# Reading the interface between a minibinder and PrsA 2

Our target is the PpiC domain of the foldase protein PrsA 2 from Listeria innocua serovar 6a.

Target sequence: QPDITVSHILVADENKAKEVEQKLKDGAKFADLAKEYSTDTATKENGGQLAPFGSGKMDPAFEKAAYALKNKGDISAPVKTQYGYHIIQMDK

Starting minibinder: MSEESKLIQKVFDIFLKNPEKADELAKEFEKLAEENEKAKKVIKILKKIYKHIKKGNFIPFGWELQLADILEENPEIKKIFEKFAQ

This is the structural model for those sequences.
Amino acid sequence: QPDITVSHILVADENKAKEVEQKLKDGAKFADLAKEYSTDTATKENGGQLAPFGSGKMDPAFEKAAYALKNKGDISAPVKTQYGYHIIQMDK
Amino acid sequence: MSEESKLIQKVFDIFLKNPEKADELAKEFEKLAEENEKAKKVIKILKKIYKHIKKGNFIPFGWELQLADILEENPEIKKIFEKFAQ
Repeated sequence: QPDITVSHILVADENKAKEVEQKLKDGAKFADLAKEYSTDTATKENGGQLAPFGSGKMDPAFEKAAYALKNKGDISAPVKTQYGYHIIQMDK
Repeated sequence: MSEESKLIQKVFDIFLKNPEKADELAKEFEKLAEENEKAKKVIKILKKIYKHIKKGNFIPFGWELQLADILEENPEIKKIFEKFAQ
């Protein structure tokens, strides 16, 4: 699997994740919502963008959802990890 | 999960129990950072982690990934983390 670059928004619970999903459907920008909603202190101020990663490097559920995104701008359903719920956007 | 990610999670558990350990580890990199830009970046990350743990708002997901990438590419930095985690 080639390395991919994604952004994410991390929230504490499923209801907040659904709220973020609805705002994205309503046309809000992913980067604005990352700054407003994300609890990931490392990425929230940078549009939620993560360093590129390859297979085997991350939480399995996060990685599976990220690799399932096919096109730039595709957005995942909420993904549960030990940190909460992630909304993932394909960047590259 | 990669070997580097598992090591970093262990290190972060140590920091959560004793935040001052993040500052102590950052000091271990000061000599290497004189000639190694990645060691400088590690110091900056560890200082940020320290500040966020002290504020009670530390969520490590993105920092775990950044550090894992650095460790994978820099065995000398990885060895310092390994020794610290013993």

Every structure and binding outcome here is computed, and none is measured.

## The binder's helix 1, helix 4 and adjoining loop

We begin with S5Q in the binder's first helix and E64T in its fourth. The starting design, our running best for now, has no reliable predicted position on the target, so we cannot say what Ser5 or Glu64 touches. The variant ranks lower. Its own position is uncertain too, and we cannot separate the effect of the longer glutamine from that of the lost negative charge.

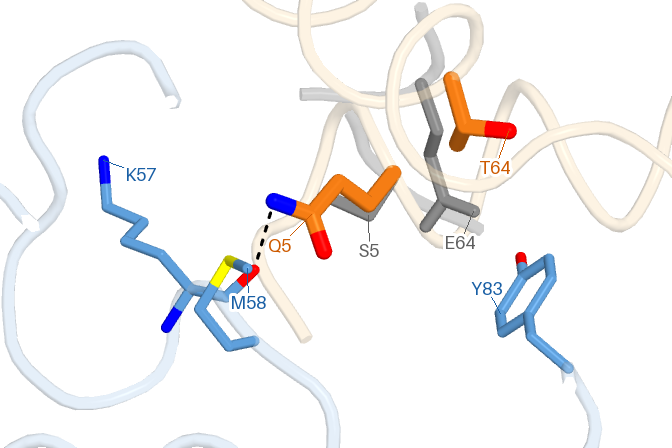
S5Q and E64T are shown with target Lys57, Met58 and Tyr83, with old side chains in gray, new ones in orange and target residues in blue. Only one of the repeated predictions is pictured each time, with dashes for its possible hydrogen bonds; the text goes by what most predictions agree on, which may be fewer bonds.

Back on the starting sequence, F61R replaces an aromatic ring in helix 4 with a long, positively charged side chain. As with every residue of this running best, the partners of Phe61 are unknown. The mutation is predicted to be harmful. Arg61 cannot be placed reliably, though one possibility is that the site prefers a nonpolar group.

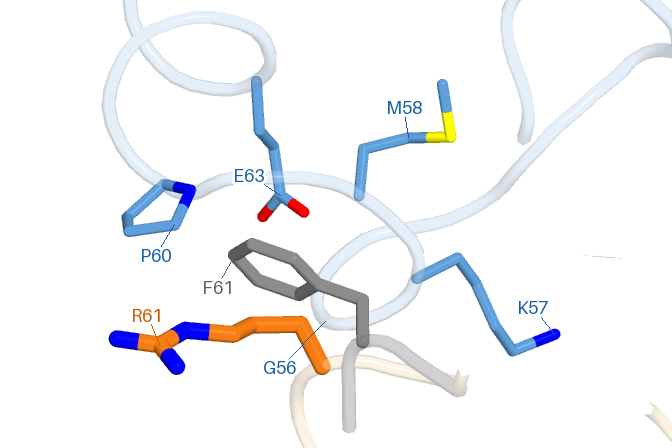
F61R is shown with target Gly56, Lys57, Met58, Pro60 and Glu63, with the old binder overlaid on the new pose.

Now take F58M, in the loop before helix 4, together with E64P in the helix itself. This variant is expected to be a weaker binder. We have no dependable contacts to explain why. Proline lacks a backbone amide hydrogen and can disturb a helix, but losing the loop's aromatic ring may matter as well.

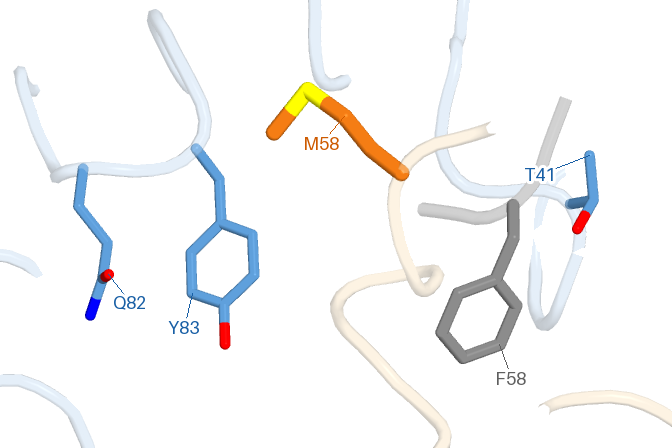
F58M is shown with target Thr41, Gln82 and Tyr83.

N57T puts a branched polar residue in the same loop, while W63L trades a broad ring system in helix 4 for a smaller aliphatic group. The pair ranks below the running best. The binder's placement stays unresolved, and either mutation could be responsible.

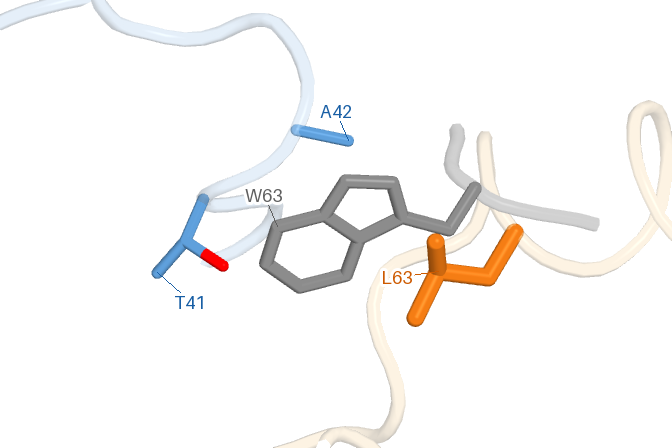
W63L is shown with target Thr41 and Ala42.

What about two tyrosines? Q9Y brings a ring into helix 1, and F61Y adds a hydroxyl to the binder's Phe61. Together they are predicted to be harmful, with no trustworthy geometry to tell us why.

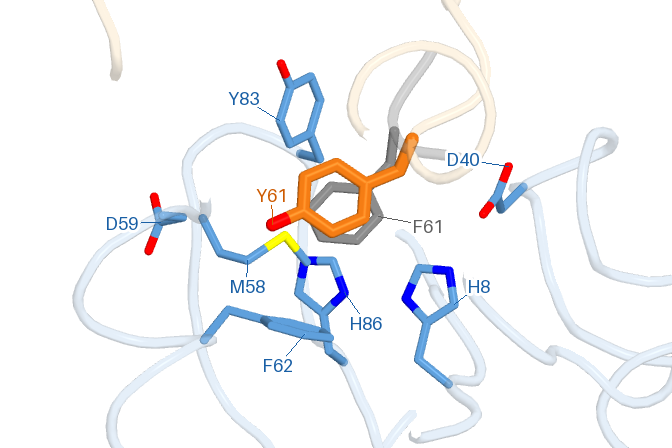
F61Y is shown among target His8, Asp40, Met58, Phe62, Tyr83 and His86.

W63Y, on its own, keeps binder position 63 aromatic and able to donate a hydrogen bond. The variant is predicted to bind worse. Its contacts are uncertain, but the result suggests that those two properties are not enough to replace tryptophan.

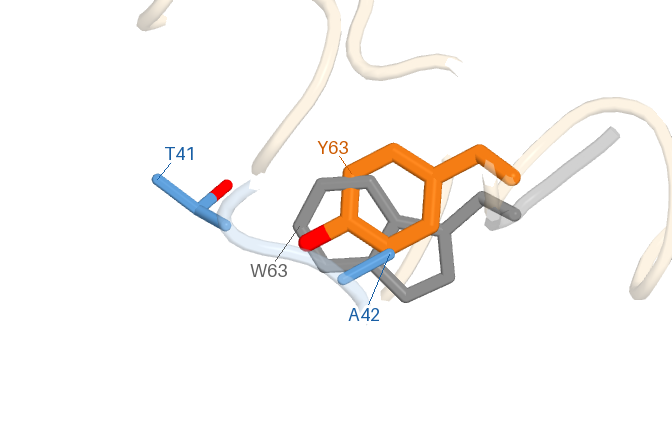
W63Y is shown beside target Thr41 and Ala42.

At the same position, W63M offers a flexible, nonpolar side chain. It too ranks lower, again without a settled placement. Tyrosine, methionine and the earlier leucine are all smaller than tryptophan, so we might infer that the breadth of the indole ring is useful here.

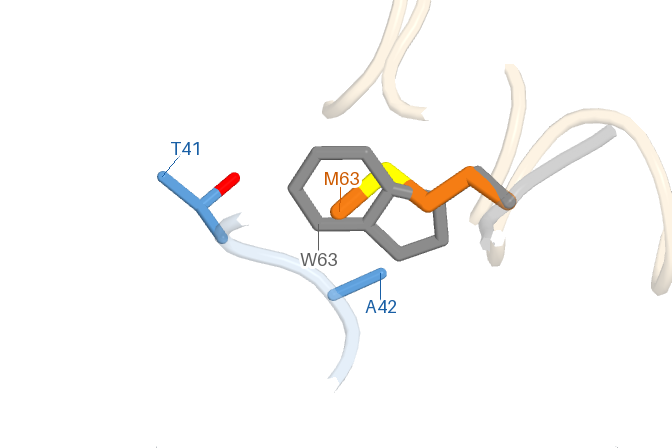
W63M is shown beside target Thr41 and Ala42.

Next, N57L makes the binder's loop more hydrophobic, and F61R accompanies it. We get a design that is expected to be a weaker binder and whose contacts remain unclear. Since F61R alone also ranks lower, we learn only that Leu57 does not rescue it.

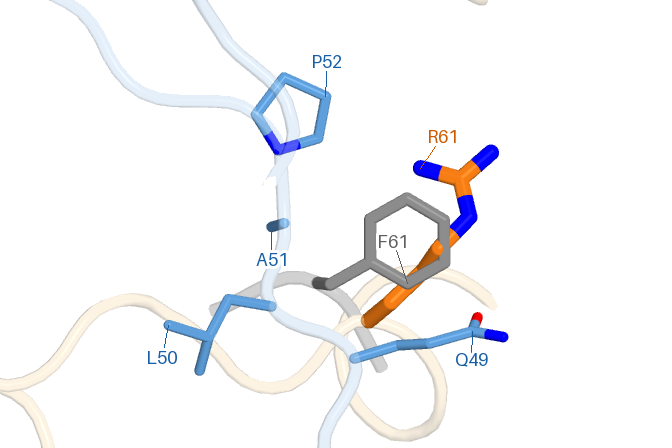
F61R is shown with target Gln49, Leu50, Ala51 and Pro52, with the old binder overlaid on the new pose.

S5E replaces the small serine in helix 1 with a longer, acidic residue. This is predicted to be harmful. Both replacements of binder Ser5 add bulk, which hints at limited room, although there is no reliable structure to confirm it.

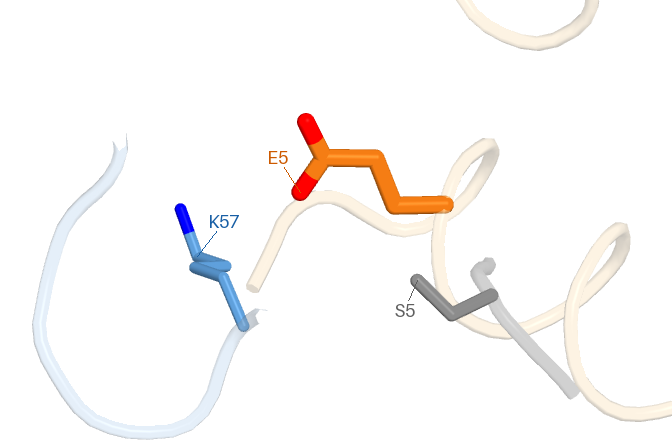
S5E is shown with target Lys57.

Here is F61Y by itself, with the binder's Gln9 left in place. It ranks lower than the running best. We still cannot assign contacts, but the only difference is a hydroxyl, so added polarity or length at the ring's tip seems unwelcome.

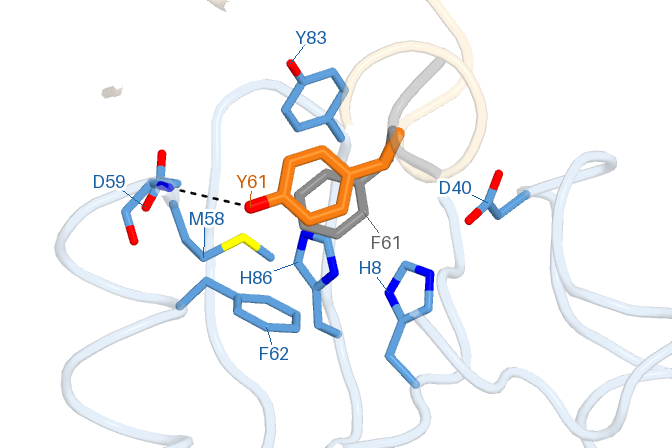
F61Y is shown with target His8, Asp40, Met58, Asp59, Phe62, Tyr83 and His86.

Now Q9Y is paired with I59F, adding aromatic rings to both helix 1 and the loop. The combination is predicted to bind worse. With no dependable placement and neither mutation tested alone, the cause stays open.

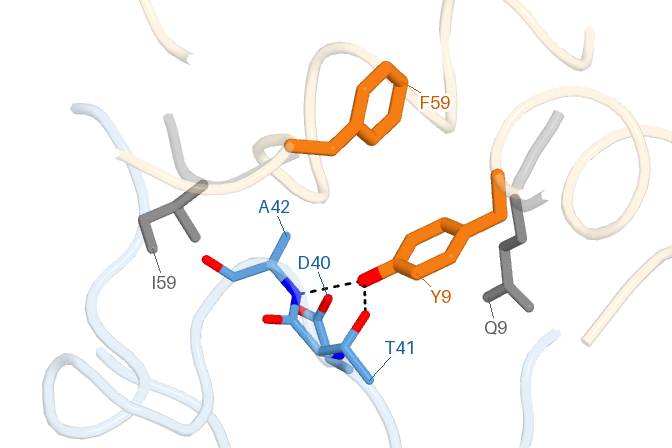
Q9Y and I59F are shown with target Asp40, Thr41 and Ala42, with the old binder overlaid on the new pose.

D69I exchanges an acidic residue in helix 4, whose partners are likewise unknown, for a branched hydrophobic one. The mutation is predicted to be helpful, and this variant becomes the running best. The binder now has a credible position on the target, with Ile69 just grazing target Ala51 and Pro52. So light a contact hardly explains the gain. Perhaps the benefit lies in removing a carboxylate, which is costly to strip of water beside nonpolar residues.

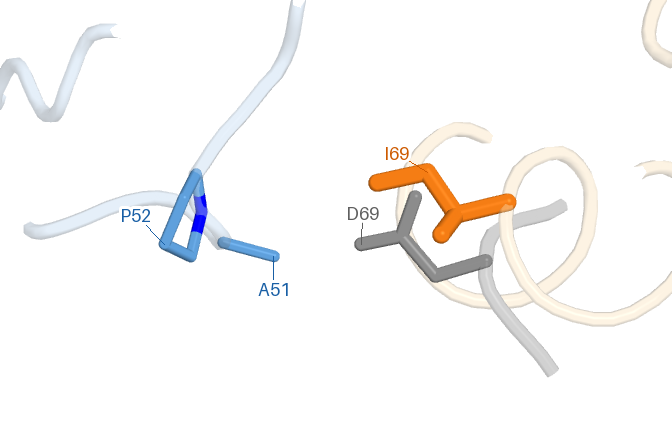
D69I is shown beside target Ala51 and Pro52.

With Ile69 carried forward, consider G62K in helix 4. The binder's Gly62 makes a backbone hydrogen bond to target Asp40. The variant ranks far lower, and its placement becomes unreliable. A lysine might look like a good partner for an aspartate, but the backbone bond needs a close approach, which glycine probably allows by having no side chain.

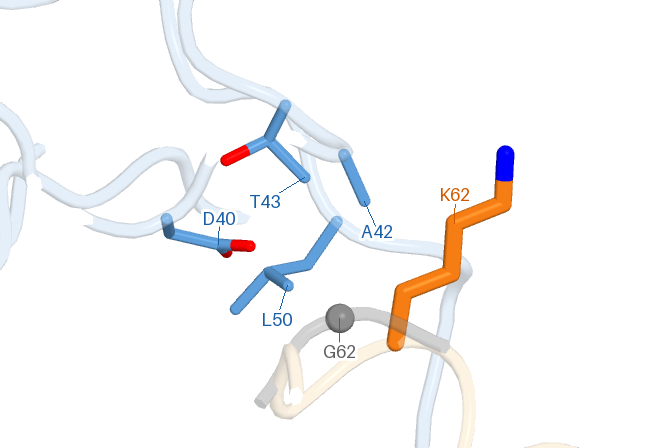
G62K is shown with target Asp40, Ala42, Thr43 and Leu50.

## The binder's loop and helix 3

I59M changes a loop residue that only brushes target Tyr83 in the running best. The result is expected to be a weaker binder, and it can no longer be positioned with confidence. That faint original contact offers little explanation. Methionine is more flexible than isoleucine and may hold the loop less firmly.

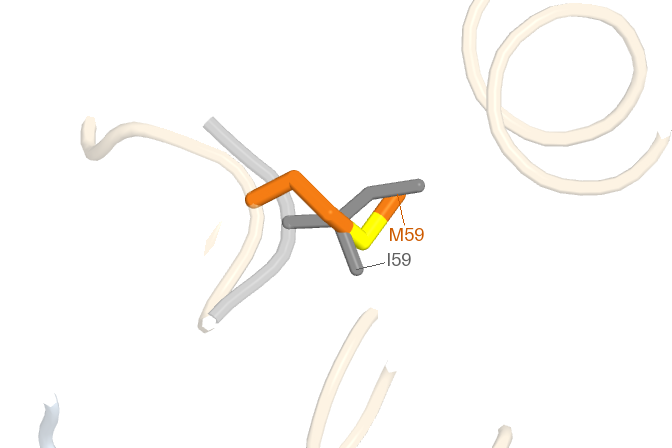
I59M is shown alone, with no target residue near enough to be drawn.

Over in helix 3, H52D replaces a histidine that makes glancing contact with target Thr41. This variant is predicted to bind better, so Asp52 joins Ile69 in the running best. The aspartate rests against Thr41 and forms a hydrogen bond with it, while binder Ser2 loses its packing against target Lys57. A carboxylate is a good acceptor for a donor such as threonine, and the new bond plausibly outweighs that loss.

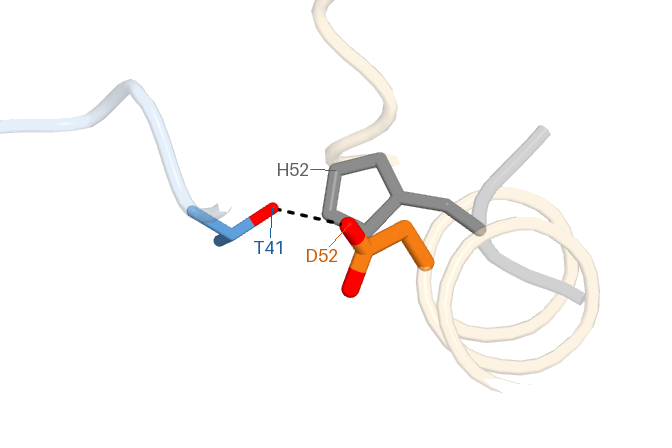
H52D is shown beside target Thr41.

## Where the binder's loop meets helix 4

P60F and F61Y change two neighbours at once. Binder Pro60 lies against target Tyr83, while binder Phe61 nestles among target His8, Leu50, Met58, Phe62, Tyr83 and His86. The variant ranks lower. Tyr61 keeps the same partners, but Phe60 gives up Tyr83 and only skims target Asp40. Binder Gln9 also gains a hydrogen bond to Tyr83. The cost could come from losing proline's packing and rigidity, from putting a hydroxyl in a largely nonpolar pocket, or from both.

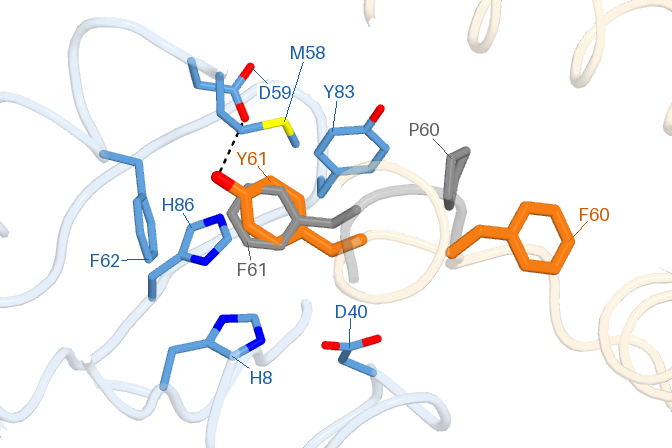
P60F and F61Y are shown with target His8, Asp40, Met58, Phe62, Tyr83 and His86.

F61W offers that same pocket a larger ring system in place of the binder's Phe61. It is predicted to bind far worse, and no reliable placement remains. The indole is probably too big or the wrong shape. Taken with arginine and tyrosine, it points to a pocket suited to phenylalanine in both size and polarity.

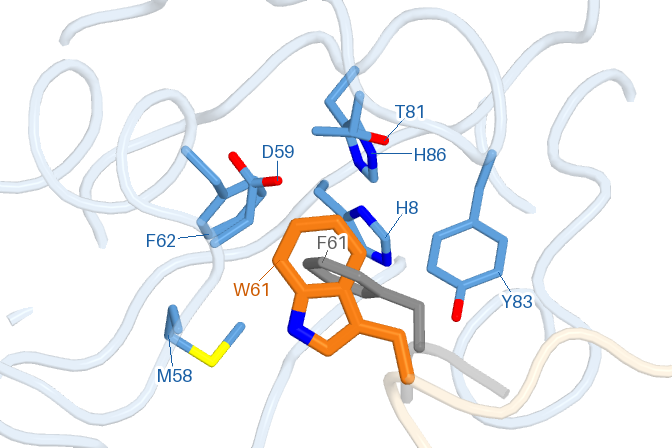
F61W is shown among target His8, Met58, Phe62, Thr81, Tyr83 and His86.

Now we combine I59Y in the loop with Q66M in helix 4. In the running best, Ile59 sits against target Tyr83, and Gln66 forms a hydrogen bond to the backbone of target Ala42. The variant ranks far higher and becomes the running best.

Tyr59 lies against a different partner, target Thr39, while Met66 loses the hydrogen bond and only grazes Ala42. The binder's N-terminus engages too: Met1 meets target Asp59, and Ser2 forms a backbone-to-backbone hydrogen bond with target Gly56 and regains its packing against Lys57. The gain may therefore reflect a shift in how the whole binder sits, and we cannot credit either mutation alone.

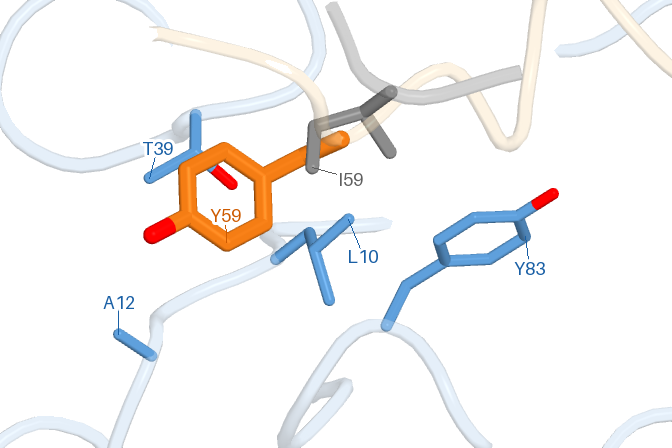
I59Y is shown with target Leu10, Ala12, Thr39 and Tyr83.

## The whole interface

The best design overall carries H52D, I59Y, Q66M and D69I. It ranks far above the start, and its interface is predicted with confidence.

Final sequence: MSEESKLIQKVFDIFLKNPEKADELAKEFEKLAEENEKAKKVIKILKKIYKDIKKGNFYPFGWELMLAIILEENPEIKKIFEKFAQ

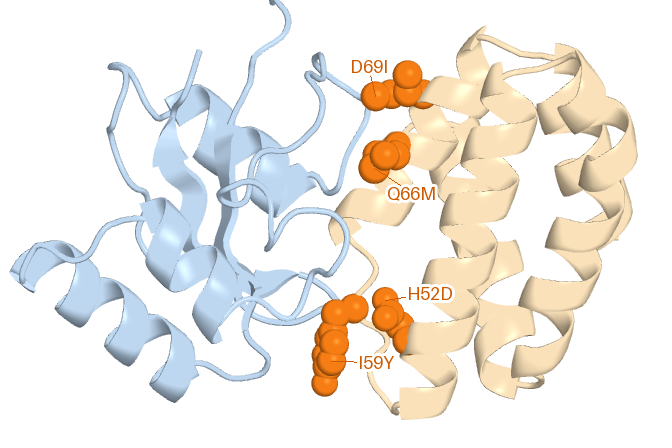
The whole final complex is shown with the target in pale blue, the binder in pale orange and the side chains that differ from the start as orange spheres.

So what does this target want from a binder? At the centre, the predictions favor phenylalanine at binder position 61, filling the pocket formed by target His8 and His86 on strands, Phe62 on a helix, and Leu50, Met58 and Tyr83 on loops. Beside it they favor glycine at 62, whose backbone reaches target Asp40, and tryptophan at 63, which in the final model covers target Thr41 and Ala42 and hydrogen-bonds to Thr41. Binder Leu65, never varied, extends the nonpolar contact across target Leu50, Ala51, Phe53 and Met58.

Around that centre, the predictions favor aspartate at binder position 52 as a partner for target Thr41, nonpolar isoleucine over aspartate at 69, and Tyr59 and Met66 as a pair. Target Tyr83 receives packing from binder Pro60 and a hydrogen bond from binder Glu64, though neither is tested alone. Target Lys57 makes a backbone hydrogen bond with the binder's small Ser5 and a salt bridge with its unvaried Glu72.

The changes to avoid most, by these predictions, are lysine at binder position 62 and tryptophan at 61. They also disfavor charge or a hydroxyl at 61, smaller side chains at 63, longer ones at 5 and methionine at 59. What they favor is keeping the Phe61, Gly62 and Trp63 core intact and adjusting the residues around its rim.